# Design review: a nanobody against a Sporomusaceae pyridoxamine 5'-phosphate oxidase family protein

The starting design is a 115-residue nanobody that sits against a helix near the N-terminus of this oxidase family protein and an adjacent stretch of strand and loop. Structures and outcomes alike are computed, with each mutation's effect inferred from a predicted interface rather than measured.

Target sequence: MTVLDPEIVEAVNQFGKIGILATADAKGQPNEAYFGTAGILPDGSFSVALGDSRTLKNLQENPKAAYLVLGEAPVTFATTGWRLYLRVRAIQKDGELLASIREKVAEKAGAAAAAQLQAAVLLDVTEVRTLIDGTV

Starting nanobody: QVQLVESGGGLVQAGGSLRLSCAASGFTDPVYFEAWYRQAPGKEREWVAAIYIVGGPTKYADSVKGRFTISRDNAKNTVYLQMNSLKPEDTAVYYCYVYTGDKYWGQGTQVTVSA

This is the structural model for those sequences.
């Protein structure tokens, strides 16, 4: 498991962050979506709650994902940010993690938004790169 | 009620050692990691070291790697920073930090390293 710098954990967990989850289907067709429910858990794993969506379908078919998080906007060449490379560990359609995320979403966005969340996905962080990184 | 109490700062000659302590209490949420930050006069606060509670991995800023060691006594809920081979550029106020999803700061303890 990749050990994250504290500032990365805090950026992913910051309310109101700009975070984008990239996924792909089994044939490699990419998809991207904004996710404010993404977070790092105390054990260092990545979590996100999803409704019935292309993102959820993709993660069921292809365990590889990537999360881009920005430390600020508007974005410049000086903007701090990271790309977290992820692999699905578990998809949970009930349980304490999903319930906890639903509770936080209900508080911030209302009960209707929380009710749309169908699954909690746990992912392992396999690699981290800076927002702008010219290497392969 | 969350409390972070730092101790162990002081004046030391270059090349010397100090051990900082931070006793933590009152947390009801799971702790992600505990860390030390420092702030020299006229500079921004900078991260020094962290210890993750799950599994116990540690990380260090490049400027202190090999000289400083962060550790934790789980029974005492106390985190330590062993600072060896101190340099004048290590002079700063050192802050204990705990992250639970919320950010908690200690009051700071002064470390002064004389030439």
């Amino acid at each position: 498991m990749t050990v994250l710098d504290p500032e990365i954990v805090e950026a992913v967990n910051q309310f109101g962050k700009i975070g984008i989850l990239a996924t792909a289907d089994a044939k490699g067709q990419p998809n991207e979506a904004y996710f404010g429910t993404a977070g790092i858990l105390p054990d260092g794993s990545f979590s996100v709650a999803l409704g019935d969506s292309r993102t959820l379908k993709n993660l069921q078919e292809n365990p590889k994902a990537a999360y881009l998080v920005l430390g600020e906007a508007p974005v410049t060449f000086a903007t701090t940010g990271w790309r977290l490379y992820l692999r699905v560990r578990a998809i949970q359609k009930d349980g304490e993690l999903l319930a906890s995320i639903r509770e936080k979403v209900a508080e911030k966005a209302g009960a209707a938004a929380a009710a749309q969340l169908q699954a909690a996905v746990l992912l392992d962080v396999t690699e981290v790169r800076t927002l702008i990184d010219g290497t392969v | 009620q969350v409390q972070l109490v730092e101790s162990g700062g002081g004046l030391v000659q270059a090349g010397g050692s100090l051990r900082l302590s931070c006793a933590a209490s009152g947390f009801t949420d799971p702790v992600y990691f505990e860390a030390w930050y420092r702030q020299a006069p006229g500079k921004e606060r900078e991260w020094v070291a962290a210890i993750y509670i799950v599994g116990g991995p540690t990380k260090y800023a490049d400027s202190v790697k090999g000289r400083f060691t962060i550790s934790r006594d789980n029974a005492k809920n106390t985190v330590y920073l062993q600072m060896n081979s101190l340099k004048p550029e290590d002079t700063a106020v050192y802050y204990c930090y705990v992250y639970t999803g919320d950010k908690y700061w200690g009051q700071g303890t002064q470390v002064t390293v004389s030439a």

Numbering is sequential along each chain and follows no antibody scheme. In the binder's CDR1, Tyr32 lies against target Val9 and Ile40 to Pro42, while Phe33 covers helix residues Pro6, Val9 and Glu10. Framework Trp47 and CDR2 Ala50 also meet target Pro6. Elsewhere in CDR2, Tyr52 contacts target Val3, Leu4 and Val9, Val54 rests on Pro42 and Asp43, and Lys59 forms a salt bridge with Asp5. CDR3 Tyr97, Tyr99 and Lys103 surround target Glu10.

Each mutant is compared with the parent sequence, the best design up to that point.

## p.Tyr32Val

For p.Tyr32Val, predicted binding to the target is higher. The binder's tyrosine hydrogen-bonds to the backbone of target Ile40, whereas valine only grazes that area. Meanwhile, binder Tyr52 gains target Pro42 and Gly44, and Trp47 gains Asp5. The smaller side chain probably lets its neighbors settle closer. This mutant becomes the parent sequence.

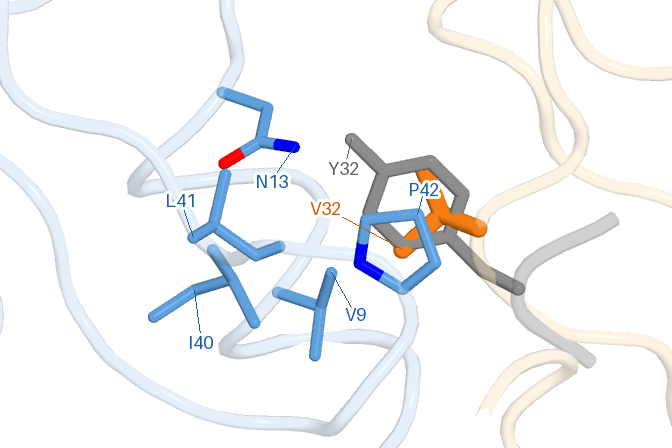
p.Tyr32Val beside target Val9, Asn13 and Ile40 to Pro42, with the old side chain gray, the new one orange and target residues blue. Dashes in these pictures mark polar contacts in a single prediction; only those that persist from model to model count as bonds in the text.

## p.Pro30Glu + p.Ala50Leu

In the p.Pro30Glu + p.Ala50Leu mutant, the modeled interaction is strengthened. Binder Glu30 reaches target Pro42, where proline has no consistent contact. Leu50 extends alanine's contact with target Pro6 to Asp5, although binder Pro57 slips off Val3. Either longer side chain may contribute by covering more surface, and both are carried forward.

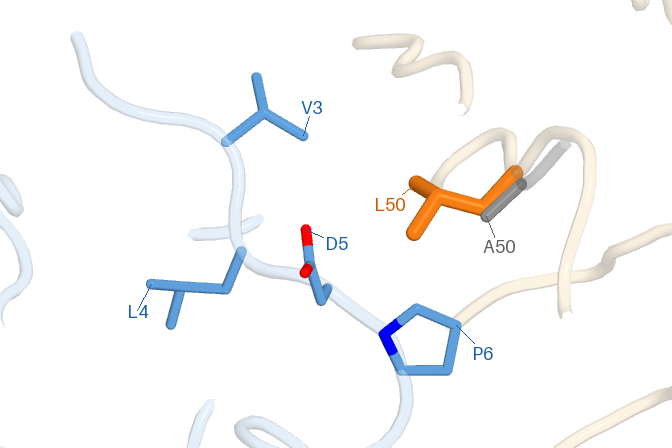
p.Ala50Leu beside target Val3, Leu4, Asp5 and Pro6.

## p.Phe33Tyr + p.Val54Arg

The p.Phe33Tyr + p.Val54Arg mutant is predicted to bind less well than the parent sequence. Binder Tyr33 adds a hydrogen bond to target Glu10, but Lys103 loses its packing against that residue. Arg54 keeps valine's contacts with target Pro42 and Asp43, gaining no salt bridge. The new hydroxyl may disturb an already well-partnered glutamate, though either mutation could be responsible.

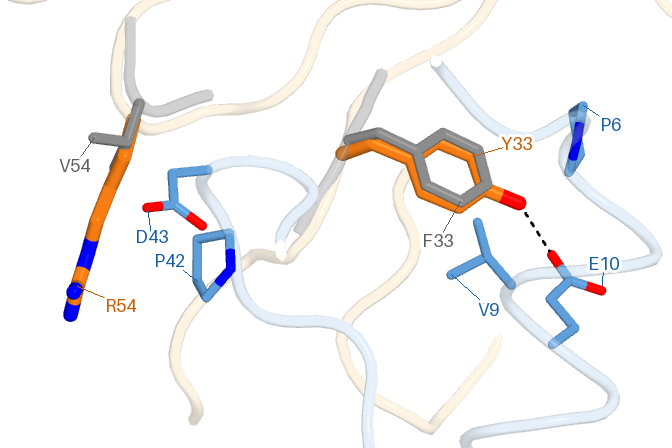
p.Phe33Tyr + p.Val54Arg with target Pro6, Val9, Glu10, Pro42 and Asp43.

## p.Tyr52Arg

The computed outcome of p.Tyr52Arg is a strongly destabilized complex. The binder's ring spans target Val3, Val9 and Pro42 to Gly44; arginine trades this for hydrogen bonds to the Leu41 and Pro42 backbone. Binder Ile53 and Val54 also lose their backbone bonds to target Pro42. A flexible, charged side chain seems a poor fit for this largely nonpolar surface.

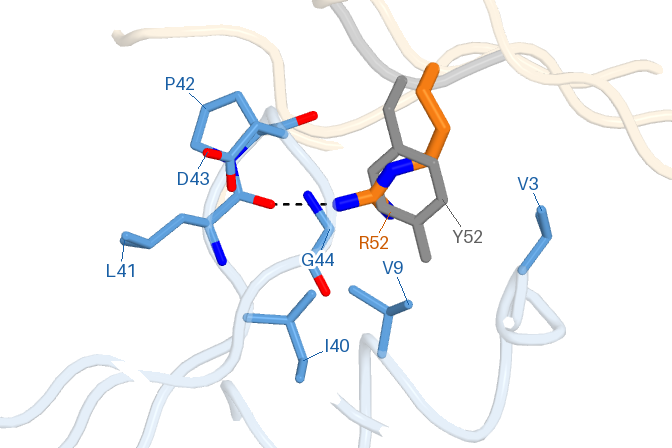
p.Tyr52Arg among target Val3, Val9 and Ile40 to Gly44.

## p.Lys59Arg + p.Tyr99Phe

Modeled here is p.Lys59Arg + p.Tyr99Phe, which appears to leave binding about the same. Binder Arg59 retains the salt bridge to target Asp5 and the hydrogen bond to the Val3 backbone. Phe99 covers target Val9, Glu10 and Asn13 as tyrosine does, suggesting that the hydroxyl is dispensable. The parent sequence stands.

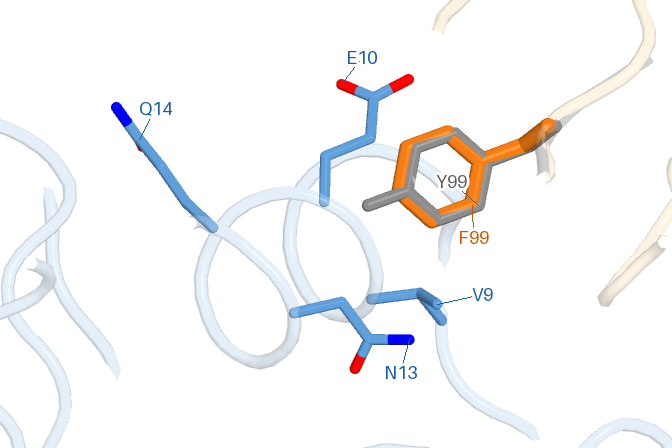
p.Tyr99Phe against target Val9, Glu10, Asn13 and Gln14.

## p.Leu50Val + p.Tyr52Ala

Compared with the parent sequence, p.Leu50Val + p.Tyr52Ala is predicted to reduce affinity sharply. Binder Val50 no longer reaches target Asp5, and Ala52 keeps only a faint contact with Pro42. Binder Ile53 and Lys59 lose their bonds to the target backbone. Shrinking both side chains probably leaves the interface underfilled.

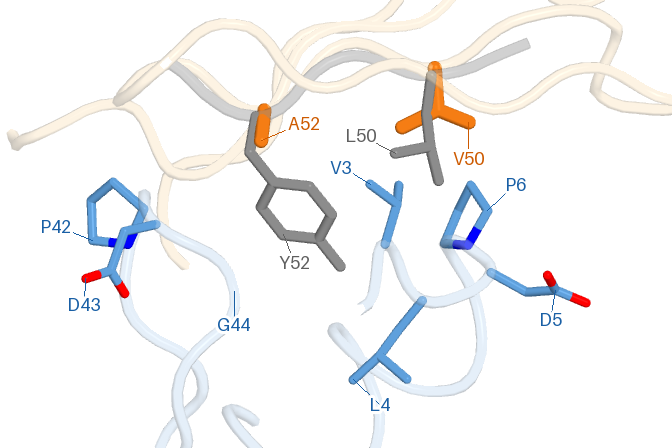
p.Leu50Val + p.Tyr52Ala between target Val3 to Pro6 and Pro42 to Gly44.

## p.Tyr52Asn + p.Tyr99Lys

For p.Tyr52Asn + p.Tyr99Lys, predicted binding is far lower. The model cannot place this mutant reliably, so its contacts are unknown. Both binder rings normally meet target Val9, and polar replacements plausibly leave it poorly covered.

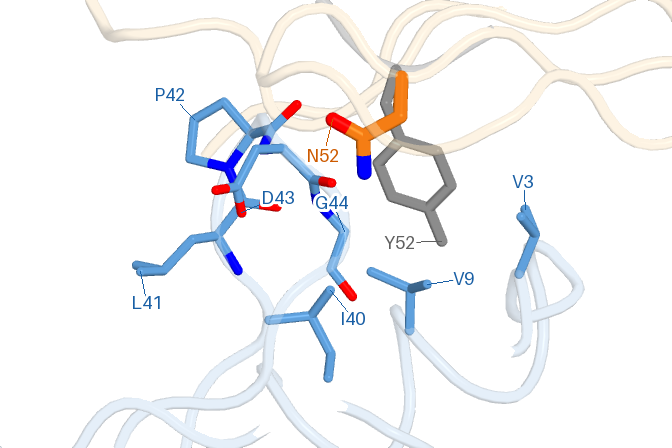
p.Tyr52Asn, laid onto the parent's pose, near target Val3, Val9 and Ile40 to Gly44.

## p.Tyr99Arg

In the p.Tyr99Arg mutant, the computed interaction is greatly weakened. Binder Arg99 forms a salt bridge with target Glu10 but gives up the ring's contacts with Val9 and Asn13. Pairing charges apparently cannot replace a flat surface laid along the helix.

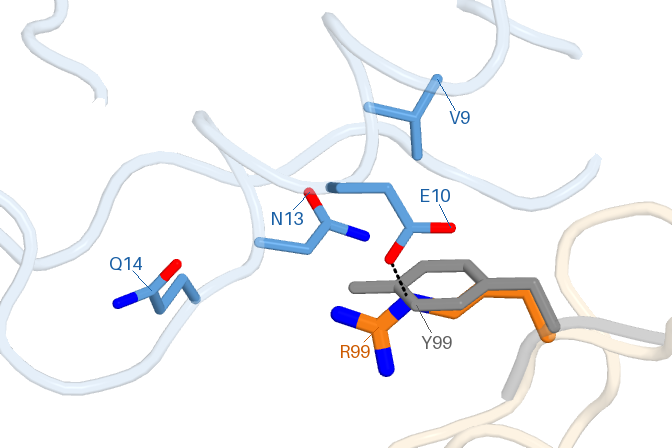
p.Tyr99Arg facing target Val9, Glu10, Asn13 and Gln14.

## p.Tyr52Asn + p.Tyr97Ser

The p.Tyr52Asn + p.Tyr97Ser mutant is expected to bind far less well than the parent sequence. No dependable arrangement emerges. Asparagine removes the binder's ring at 52, and serine is probably too short to reproduce Tyr97's hydrogen bond to target Glu10. Their separate costs are unknown.

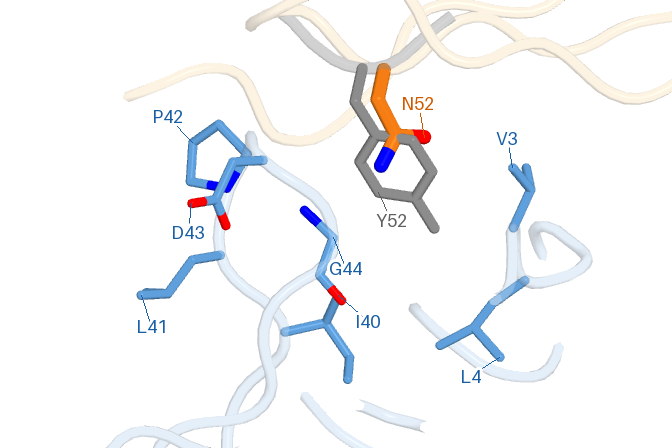
p.Tyr52Asn near target Val3, Leu4 and Ile40 to Gly44.

## p.Glu30Tyr + p.Tyr99Arg

The predicted outcome of p.Glu30Tyr + p.Tyr99Arg is a much less stable complex. The binder's placement becomes uncertain. Since Arg99 is costly alone, this says little about whether binder Tyr30 could take over glutamate's contact with target Pro42.

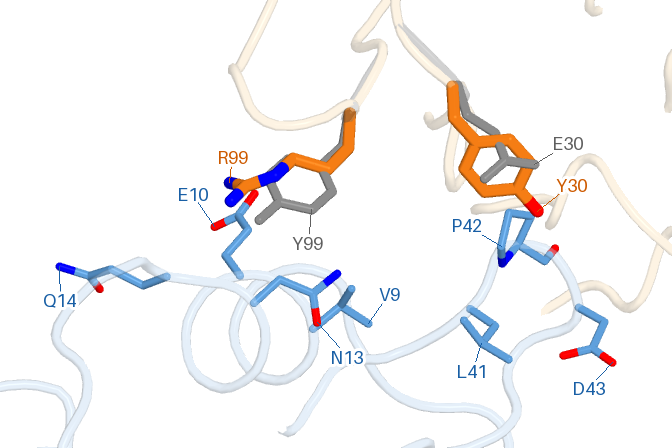
p.Glu30Tyr + p.Tyr99Arg, laid onto the parent's pose, near target Val9, Glu10, Asn13 and Pro42.

## p.Val32Pro + p.Tyr99Met

Modeled next is p.Val32Pro + p.Tyr99Met, which appears to impair binding severely. The predicted structure is too uncertain to supply contacts. Proline may distort the binder's backbone at 32, while methionine, though nonpolar, lacks the flat face that Tyr99 presents to the target helix.

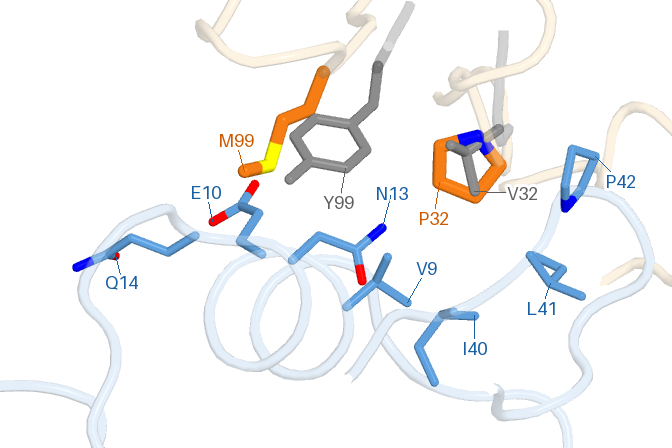
p.Val32Pro + p.Tyr99Met near target Val9, Glu10, Asn13 and Ile40 to Pro42.

## p.Val54His + p.Thr58Glu

Relative to the parent sequence, p.Val54His + p.Thr58Glu is predicted to reduce affinity. Binder His54 keeps valine's contacts with target Pro42 and Asp43, and Glu58, like threonine, only brushes Val3. However, binder Tyr52 loses target Val3 and its hydrogen bond to the Leu4 backbone, suggesting a shift in CDR2 that either mutation could cause.

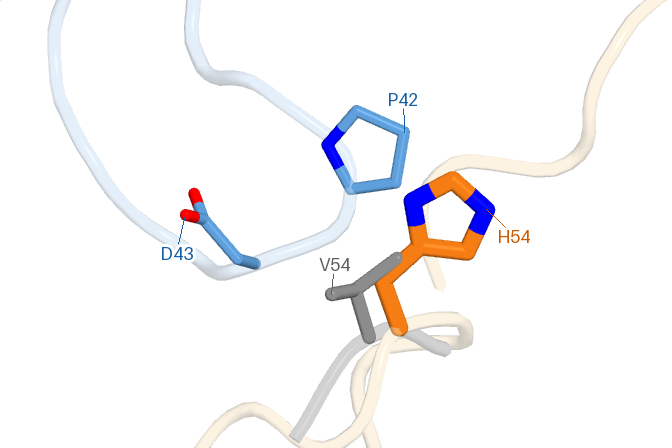
p.Val54His beside target Pro42 and Asp43.

## p.Leu50Ala + p.Val54Arg

For p.Leu50Ala + p.Val54Arg, computed binding is much lower. Binder Ala50 loses target Asp5 and scarcely reaches Pro6. Arg54 still meets target Pro42 but loses the backbone bond to it and the contact with Asp43. Arginine keeps both when Leu50 is present, so bulk at 50 may help seat the loop.

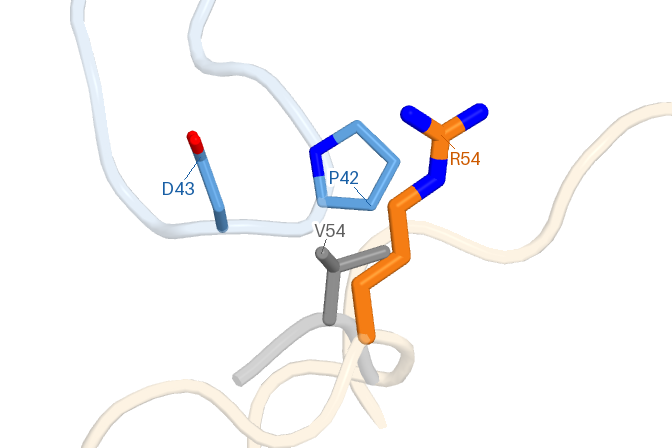
p.Val54Arg next to target Pro42 and Asp43.

## p.Val32Tyr + p.Phe33Tyr

In the p.Val32Tyr + p.Phe33Tyr mutant, the predicted interaction is substantially weakened. New hydrogen bonds join binder Tyr32 to the target Ile40 backbone, Tyr33 to the Pro6 backbone and Glu10, and Tyr99 to Asn13. Yet binder Tyr52 loses target Val9 and Pro42, and Leu50 loses Asp5. As in the starting design, a ring at 32 seems to hinder CDR2 packing, and the polar bonds do not compensate.

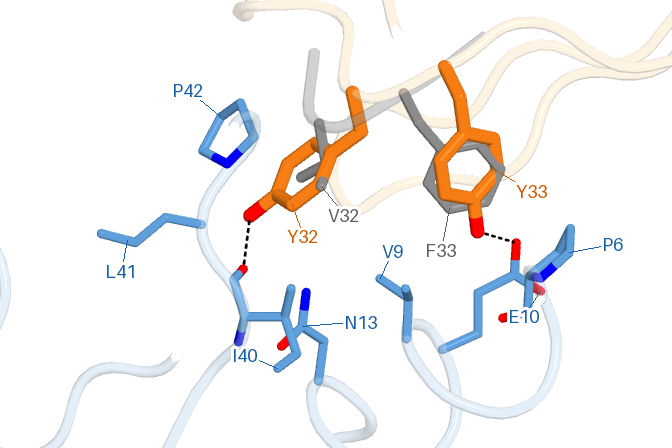
p.Val32Tyr + p.Phe33Tyr with target Pro6, Val9, Glu10, Asn13 and Ile40 to Pro42.

## p.Val31Ile + p.Tyr52Lys

The p.Val31Ile + p.Tyr52Lys mutant is predicted to be a far poorer binder than the parent sequence. It finds no convincing position on the target. Binder Val31 only skims target Pro42, so the charge replacing the ring at 52 is the likelier cause, echoing p.Tyr52Arg.

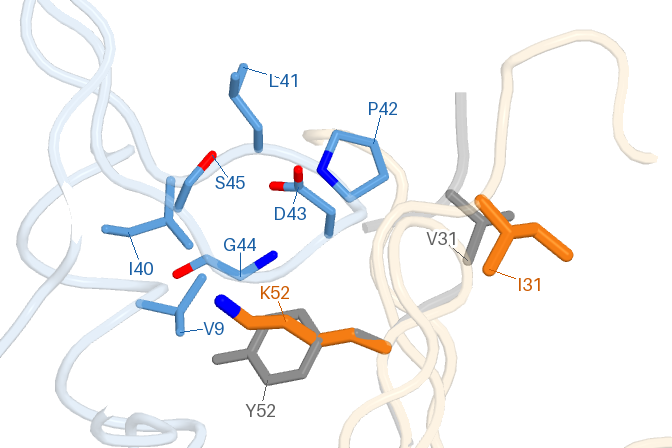
p.Val31Ile + p.Tyr52Lys, laid onto the parent's pose, near target Val9 and Ile40 to Ser45.

## p.Glu30Gly + p.Lys103Tyr

The modeled outcome of p.Glu30Gly + p.Lys103Tyr is a heavily destabilized complex. Its geometry is unresolved. Glycine removes the binder side chain that meets target Pro42, and tyrosine cannot form Lys103's salt bridge with target Glu10. Either loss could matter.

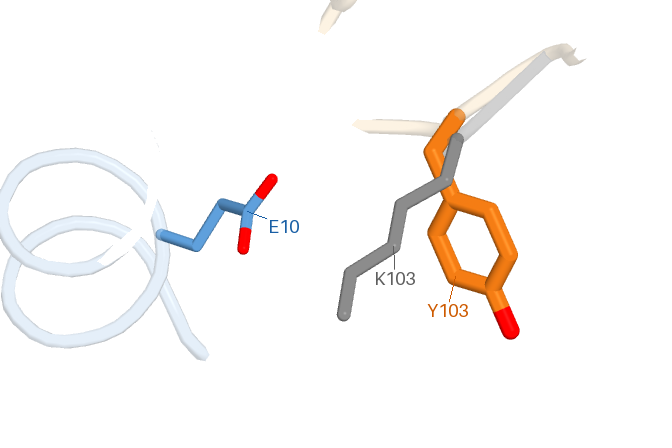
p.Lys103Tyr, laid onto the parent's pose, beside target Glu10.

## p.Leu50Met + p.Tyr52Phe

Modeled in this case is p.Leu50Met + p.Tyr52Phe, which appears to enhance binding. Binder Met50 keeps leucine's contacts with target Asp5 and Pro6. Phe52 gives up the hydrogen bond to the target Leu4 backbone but retains the ring's other contacts and adds Ile40. A fully nonpolar ring may sit better here, or flexible methionine may ease the fit. Both mutations enter the parent sequence.

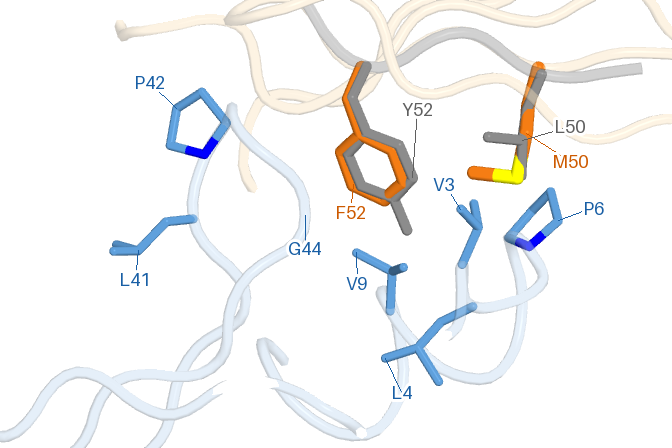
p.Leu50Met + p.Tyr52Phe among target Val3, Leu4, Pro6, Val9, Leu41, Pro42 and Gly44.

## p.Pro57Leu + p.Lys103Gly

Against the new parent sequence, p.Pro57Leu + p.Lys103Gly is predicted to reduce affinity greatly. The model settles on no trustworthy complex. Binder Pro57 lies only lightly against target Val3 and Asp43 but may shape CDR2, while glycine at 103 removes the salt bridge to target Glu10. Neither mutation is carried forward.

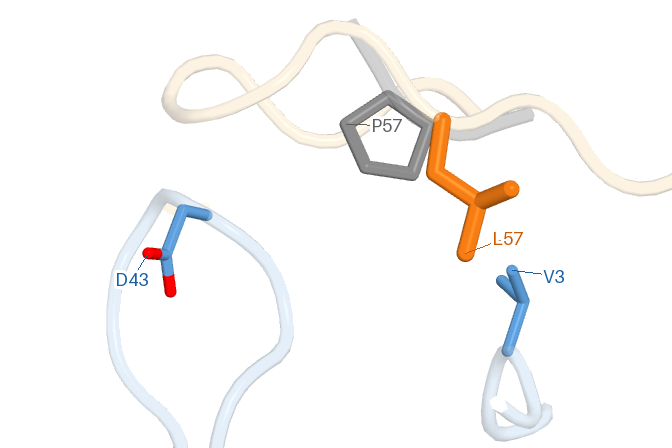
p.Pro57Leu, laid onto the parent's pose, near target Val3 and Asp43.

## The resulting design

The best design overall is p.Pro30Glu + p.Tyr32Val + p.Ala50Met + p.Tyr52Phe relative to the start. Its predicted binding is far better, and its interface is modeled with confidence.

Final nanobody: QVQLVESGGGLVQAGGSLRLSCAASGFTDEVVFEAWYRQAPGKEREWVAMIFIVGGPTKYADSVKGRFTISRDNAKNTVYLQMNSLKPEDTAVYYCYVYTGDKYWGQGTQVTVSA

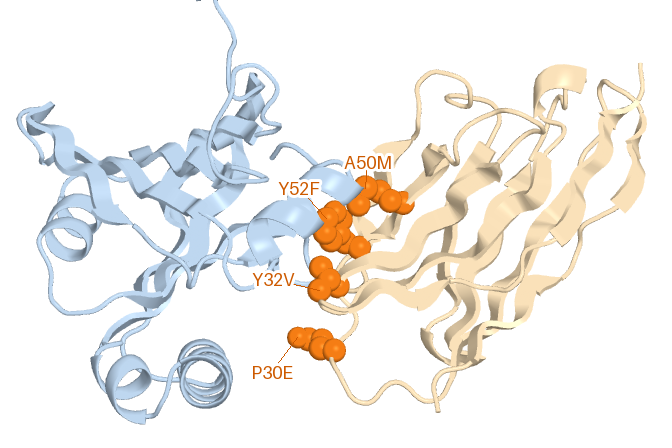
The whole final complex, with the target pale blue, the binder pale orange and side chains that differ from the start as orange spheres.

## What the target wants

The predictions favor aromatic rings at binder positions 52 and 99. Phe52 fills the space between target Val3, Val9 and the Ile40 to Gly44 stretch, while tyrosine or phenylalanine at 99 lies along the helix. They also favor valine over tyrosine at binder position 32, leucine or methionine at 50 over target Asp5 and Pro6, and backbone bonds from Ile53 and Val54 to target Pro42.

Around this core, the favored designs pair binder lysine or arginine at 59 with target Asp5, and Tyr97 and Lys103 with Glu10. They also keep binder Glu30, Phe33 and Val54, although the evidence for all these positions comes only from paired mutations.

The predictions argue against small or charged residues at binder position 52, losing the ring at 99, shortening 50 and removing the charge at 103. On this surface, an added hydrogen bond or salt bridge is not expected to repay lost packing.